Substitutions in a minibinder against a Chitinophaga prohead serine protease

The target is a prohead serine protease from Chitinophaga, possibly a single domain of it.

Target sequence: MQIELKRIEYSARLSEETLAFSADIYIDGQKAGYASNNGQGGSTDYHWYDEKGRLLIQSAEKYCKSLPAEVNEDIVVDGKPLTIEMTLETFIDNLMGKHLMDKEMKAFQRKMYKETKTGIVFGIENQQYKVVKFVNRTIEDILSKPGGAELLKQTIIKNVIPKLLANPGYKILNNNIPKEIIELAMQQMQISQLDAGKKRVIKPPGSANKRGPAKGK

Starting minibinder sequence: MKRPVKETEDYRYVFELEGYLLVVKTYKKDPDAPGGEYLEDKVKIFLKEYPKDVDAVFEKYAALL

Here is the predicted structure of the unmutated complex.
Amino acid sequence: MQIELKRIEYSARLSEETLAFSADIYIDGQKAGYASNNGQGGSTDYHWYDEKGRLLIQSAEKYCKSLPAEVNEDIVVDGKPLTIEMTLETFIDNLMGKHLMDKEMKAFQRKMYKETKTGIVFGIENQQYKVVKFVNRTIEDILSKPGGAELLKQTIIKNVIPKLLANPGYKILNNNIPKEIIELAMQQMQISQLDAGKKRVIKPPGSANKRGPAKGK
Amino acid sequence: MKRPVKETEDYRYVFELEGYLLVVKTYKKDPDAPGGEYLEDKVKIFLKEYPKDVDAVFEKYAALL
């Protein structure tokens, strides 16, 4: 059985304790009813449009009851993770949650892409990122001028590579920086690290510990 | 939008949460800086789950600092 939401209307403003939304419910490609929540922490209500919709919704209720219960690993009751019976209401809430997550991921990706125009973006793709921003300049403008490649390289060495080393899995996410600039920056930093280690290993005075675990995420 | 703050001797952390987006700003306290601090770090995090309990999200991420 395929249960879908269509014509979703969402209000972030009205979403105080629950998602504030309305949508049509489609069951096996057929318009059966609608669902709504006012965003104030109450249950999601659903209704059928007609008698055919009533039969479709009742079948969907039985289908959802046959599905595995949801498990919340973060909540433990009597030594076991909390389980929540799958209902049509919960199923609809999960569909709405996925719809909103997909929409917000697209917005996150667009915002990150915009940041690559005026800065060096680095992090874990589709999860998190940081930006080293240039004041009143674009990457394209910097690269178009003499010394621009060297400026980017030195910025990567000074302000980006230390954070890549402190955060495993981080990488530069820009598509608008020539890879050779990134490679030269990494190579130059590696040579400097080898020379420092070759001379003497002196433990830095506690400064890395004071900067805290936020840099080691 | 809630903006909880964590403060230590050397740092001030500002949390900004909207939907699935968490922004964590780290200000380093510096008497020589204009206003006594400067923004040292900012990370934008896409959460894996919609945060039903904002205070729980703050506690989870503040504990990592």

The structures, and the effect of each change on binding, are computed rather than measured.

Trial 1 makes V5T in the binder's first strand, where the valine has no lasting contact with the target. Predicted binding is much weaker than for the starting design, and the model cannot place the variant reliably. Threonine is about the size of valine but swaps a methyl for a hydroxyl, so the binder's own fold may need a nonpolar group here.

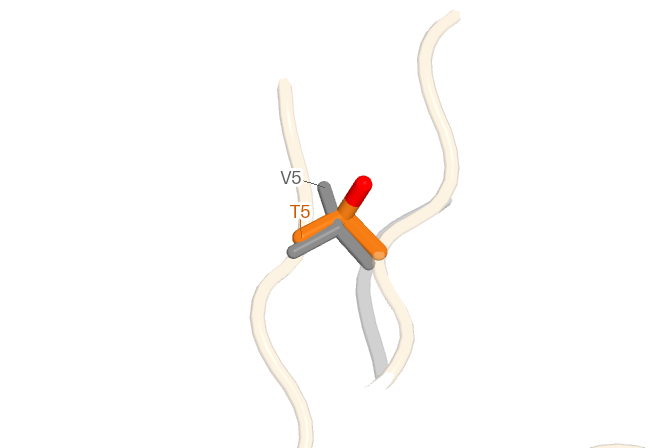
V5T laid onto the earlier pose, with the old side chain gray and the new one orange; target residues are blue in close-ups, but none is near enough here. Throughout, dashed lines are the polar contacts of just the one model drawn; the discussion ignores those that don't recur across predictions.

Trial 2 tries K6Y on the starting design. This lysine, next along the same strand, also makes no consistent contact with the target. The substitution is predicted to impair binding and is dropped. The tyrosine does not engage the target either, so the contacts leave the loss unexplained.

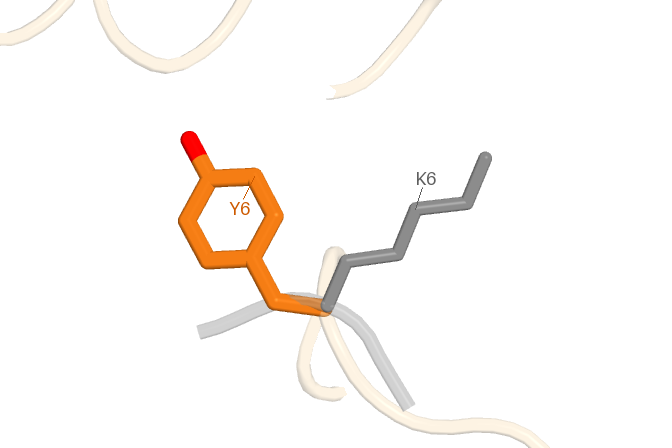
K6Y, with no target residue close enough to draw.

Trial 3 is F46D, in the binder's fourth strand. The phenylalanine rests against target M101, E104, M105, F108 and Q127, and its backbone hydrogen-bonds to that of Q127. By the model, the variant is far less likely to bind, and no dependable bound arrangement emerges. Aspartate probably leaves a largely nonpolar patch uncovered while bringing a negative charge close to target E104.

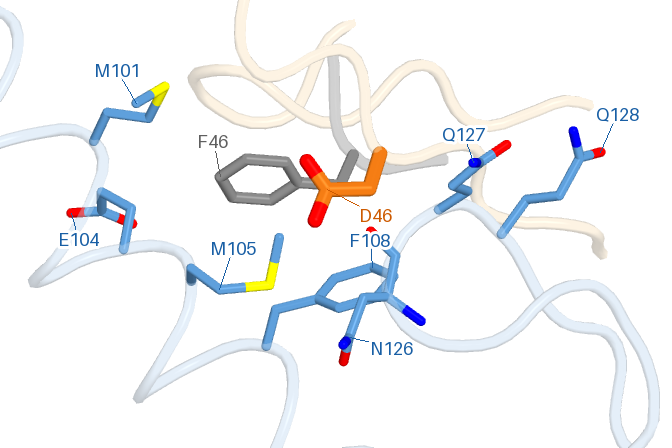
F46D laid onto the earlier pose, with target M101, E104, M105, F108, N126, Q127 and Q128.

Trial 4 puts the opposite charge in place of the same ring with F46K, again facing the target's M101, M105 and F108. Predicted binding is far weaker, and the variant has no convincing placement. Lysine could in principle pair with target E104, but the loss with both charges suggests that nonpolar packing is what counts here. The binder keeps F46.

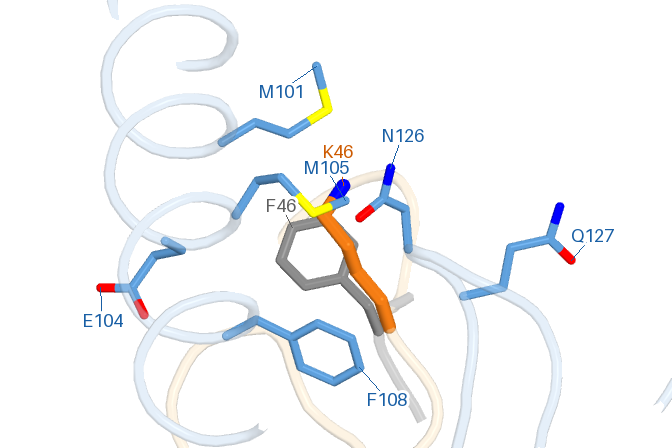
F46K laid onto the earlier pose, with target M101, E104, M105, F108, N126 and Q127.

Trial 5 makes Y20E in a binder loop. The tyrosine lies against L100, M101 and E104 on a target helix and hydrogen-bonds to the backbone of target G97. The change is predicted to impair binding severely, leaving the model unsure where the binder sits. Glutamate lacks the ring's broad packing surface and may also be repelled by target E104. The starting design stays.

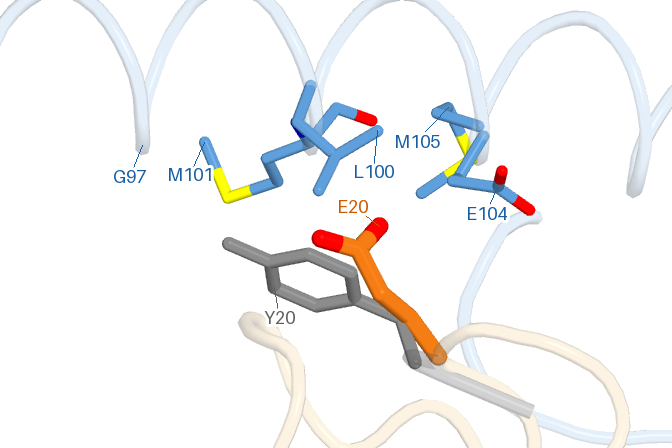
Y20E laid onto the earlier pose, with target G97, L100, M101, E104 and M105.

Trial 6 is E49D, at a binder loop position where the glutamate sits near another negative charge, target D74. This is predicted to improve binding, and the variant becomes the best design so far. The aspartate has no persistent target contact, and binder Y20 gains a backbone hydrogen bond to target E104. A side chain shorter by one methylene may ease the repulsion, at least in this pose.

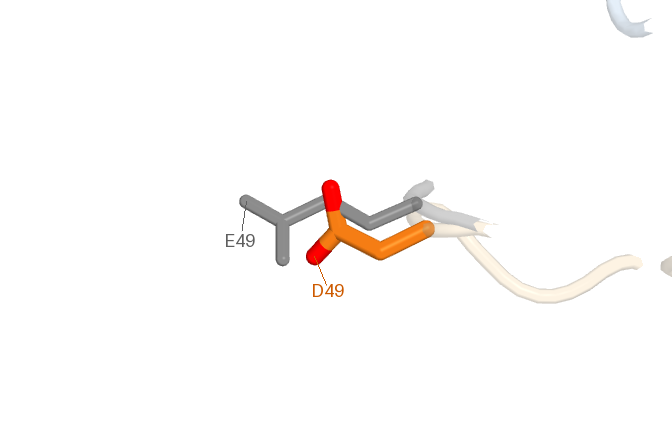
E49D, with no target residue near enough to show.

Trial 7 applies K6Y to the design carrying D49, where the lysine still has no regular contact with the target. Predicted binding is much weaker, so K6 stays. The tyrosine again finds no partner; elsewhere, binder F46 picks up packing against target Q127, while binder Y20 loses its backbone hydrogen bond to target E104. Tyrosine has now done harm in two backgrounds, perhaps through an effect on the binder's own sheet.

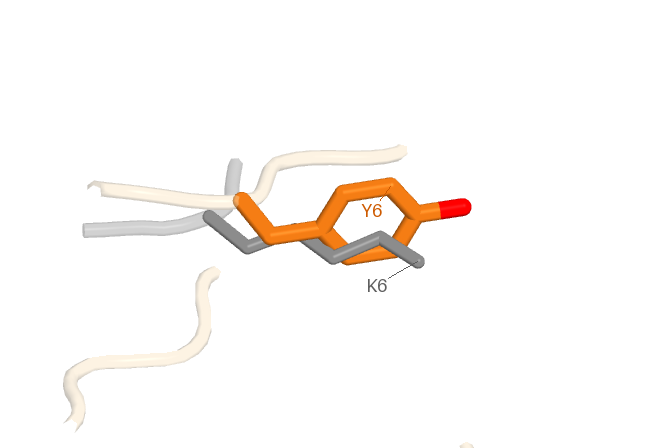
K6Y in the D49 design, with no target residue within drawing range.

Trial 8 makes P4Y in the binder's first strand, replacing a proline that has no sustained contact with the target. The model finds the variant far more likely to bind, and the best design so far now carries both P4Y and E49D. The tyrosine forms no lasting target contact, but the binder shifts its position. Proline lacks a backbone NH and often sits poorly in strands, whereas tyrosine suits them, so a better-formed sheet is a plausible cause. Direct contacts do not account for the gain.

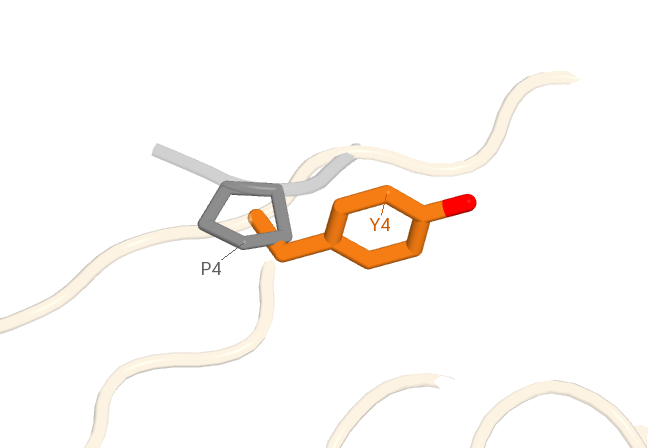
P4Y, with no target residue close enough to appear.

Trial 9 trims the binder's C-terminal residue with L65A. In the current pose, the leucine leans on G212 and P213 in a target loop. Predicted binding is essentially unchanged, and the substitution is not carried forward. Alanine gives up those contacts, which suggests that they contribute little.

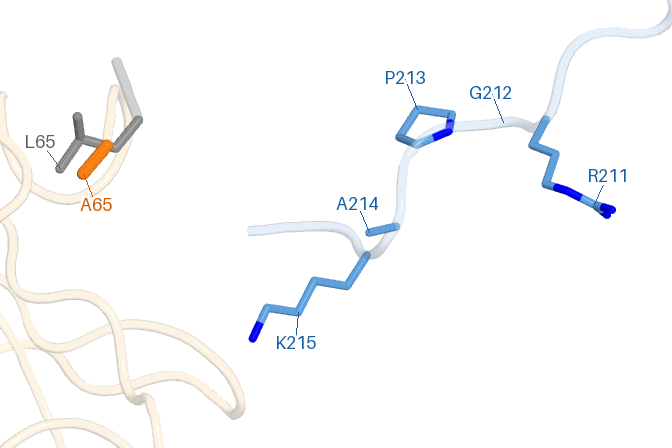
L65A, with target R211, G212, P213, A214 and K215.

Trial 10 is Y13H in the binder's second strand, where the tyrosine only grazes target P213. The variant is about as likely to bind, by the model, and Y13 stays. Histidine has no stable contact with the target, and the binder settles somewhat differently. So marginal a contact probably leaves little to lose.

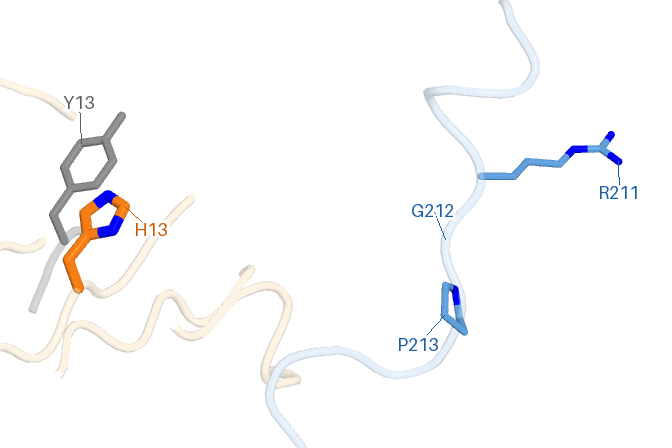
Y13H, with target R211, G212 and P213.

Trial 11 makes V43I in the binder's fourth strand, where the valine sits against target K130. Predicted binding holds level, so the valine is retained. Isoleucine keeps the K130 contact and also reaches target Q128. There appears to be room for an extra carbon, but the added touch brings no clear benefit.

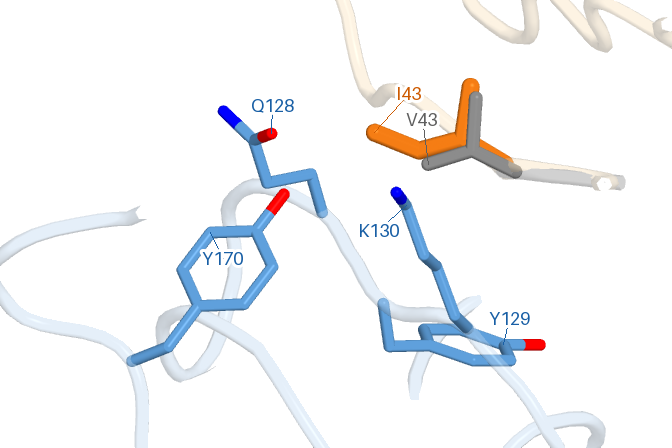
V43I, with target Q128, Y129, K130 and Y170.

Trial 12 tries L64R at the end of the binder's helix, where the leucine brushes target G212 and K217. There is no appreciable change in predicted binding, and L64 remains. Arginine makes no lasting target contact. As with binder positions 13 and 65, the target's C-terminal stretch seems to offer little grip.

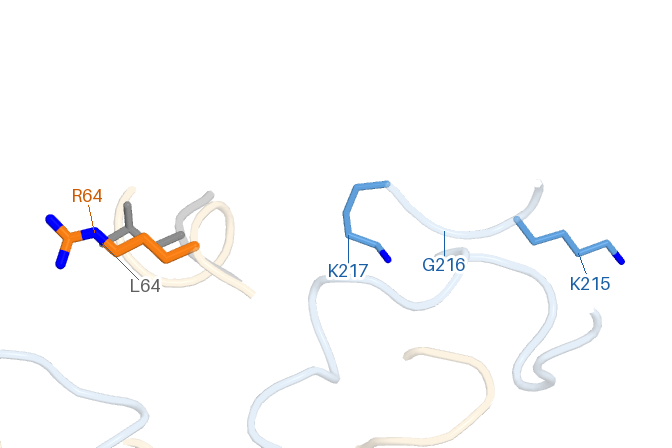
L64R, with target K215, G216 and K217.

Trial 13 restores the original glutamate with D49E. In the best design so far, which has moved since P4Y came in, the aspartate itself lies near target D74. Predicted binding is about the same, and D49 is kept. The glutamate also sits near that like charge, and the pose moves again. The earlier advantage of aspartate therefore seems to depend on context: with Y4 in the binder, neither acid escapes target D74.

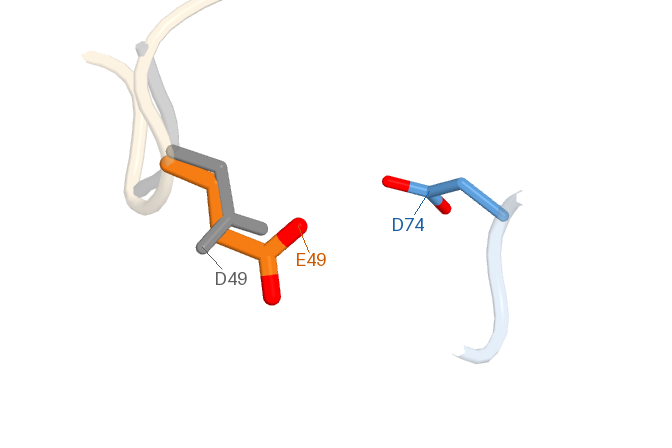
D49E, with target D74.

Trial 14 enlarges the binder's fourth-strand aromatic with F46W. Here the phenylalanine nestles among target M101, E104, M105 and F108, with its backbone bonded to that of target Q127. The substitution is predicted to impair binding greatly and is discarded. The model finds no trustworthy docking for it. Tryptophan is also largely nonpolar, so the likely trouble is that its double ring is too big or the wrong shape for the site.

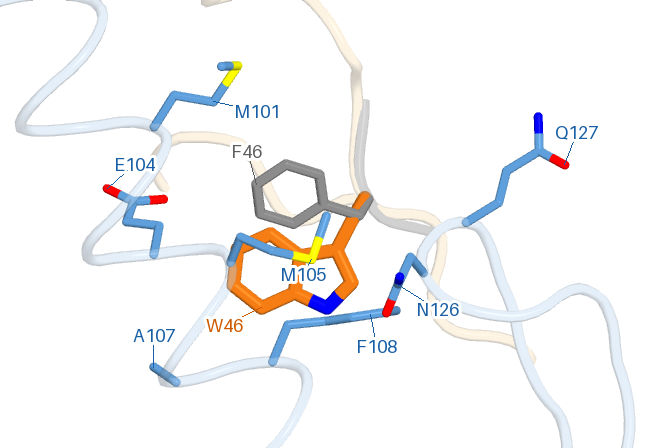
F46W laid onto the earlier pose, with target M101, E104, M105, A107, F108, N126 and Q127.

Trial 15 is V43A, shrinking the binder valine that lies against target K130. By the model, this variant is much less likely to bind, so V43 stays. Alanine still touches K130, but the binder repositions, bringing its K44 close to the like charge of target K111. Valine and isoleucine are both beta-branched and favor strands, so alanine may lack the bulk or strand preference needed to hold this segment in place.

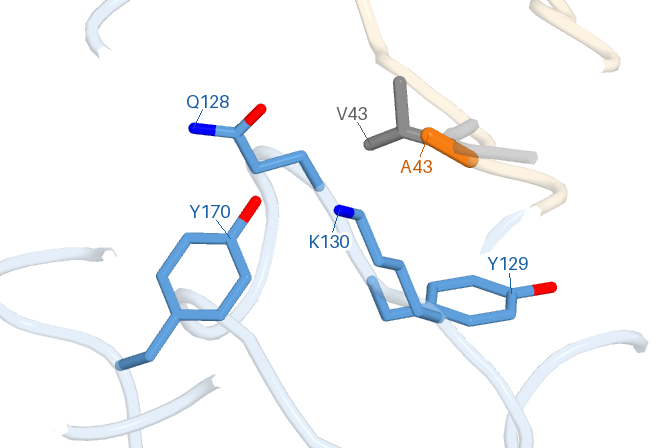
V43A, with target Q128, Y129, K130 and Y170.

Trial 16 makes D41H in the same binder strand. The aspartate lies against target K130 and forms salt bridges with both K130 and K163. Predicted binding becomes far weaker, and D41 is retained. Histidine only skims the two lysines. It is mostly uncharged at neutral pH, so losing the salt bridges is the likeliest explanation.

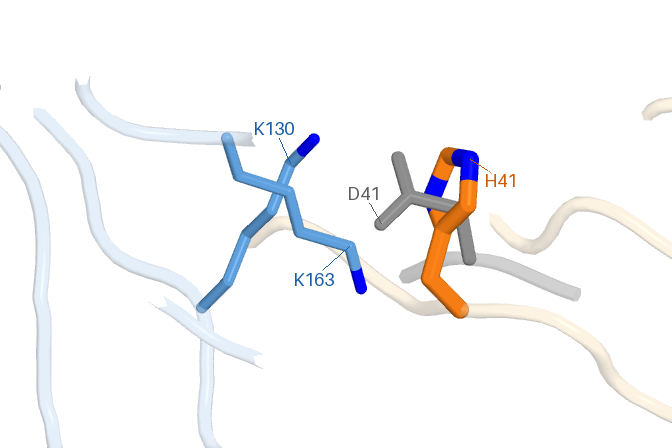
D41H, with target K130 and K163.

Trial 17 is F46I, putting a branched aliphatic side chain where the ring meets target M101, E104, M105 and F108. Predicted binding is roughly equal, so the binder keeps F46. Isoleucine contacts the same residues, preserves the backbone hydrogen bond to target Q127 and packs against that residue too. The pose adjusts, with binder Y20 losing its backbone hydrogen bond to target E104 and binder Y50 leaving target L100. Taken with the aspartate, lysine and tryptophan results, this suggests that the site needs a nonpolar side chain of suitable size, which need not be aromatic.

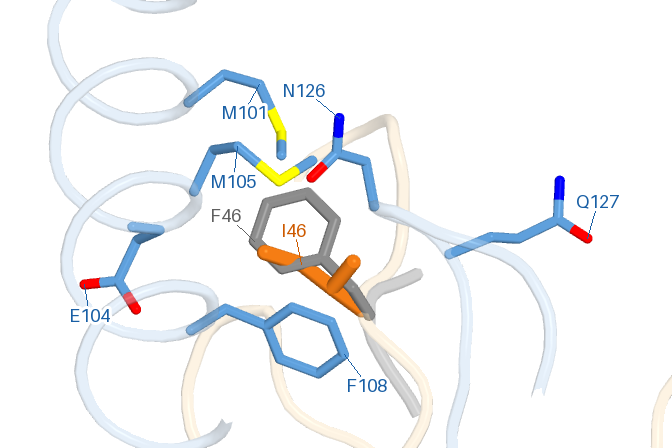
F46I, with target M101, E104, M105, F108, N126 and Q127.

The best design overall carries P4Y and E49D. Its predicted binding is far stronger than that of the starting design, and its interface is modelled with confidence.

Final sequence: MKRYVKETEDYRYVFELEGYLLVVKTYKKDPDAPGGEYLEDKVKIFLKDYPKDVDAVFEKYAALL

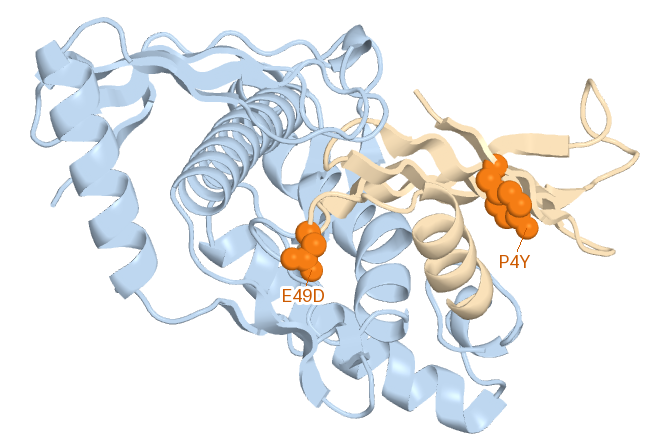
The whole final complex, with the target pale blue, the binder pale orange and the side chains changed by P4Y and E49D as orange spheres.

The predictions favor a binder that pairs its fourth strand with the target strand from Q127 to K130 and covers the neighboring helical surface. Binder K44 and F46 make backbone hydrogen bonds to target Y129 and Q127, respectively, while binder I45 rests on target Q128. Along this binder strand, position 46 does best with phenylalanine or isoleucine against target M101, M105 and F108, position 43 with valine or isoleucine against target K130, and position 41 with aspartate bridging target K130 and K163.

On the helical surface, the model prefers tyrosine to glutamate at binder position 20, against target L100, M101 and E104. Binder L21 on target F108, and binder Y50 on target L19 and L100, extend the nonpolar cover, though neither is tested by substitution. Away from the interface, the predictions favor tyrosine over proline at binder position 4. Aspartate at binder position 49 is preferred to glutamate only before P4Y is present, and the changes tried at binder positions 13, 64 and 65 make little difference.

The things to avoid in the binder, according to the predictions, are a charge or tryptophan at 46, glutamate at 20, alanine at 43 and histidine in place of the acid at 41. V5T and K6Y are disfavored too, so a position that does not touch the target is not necessarily free to change.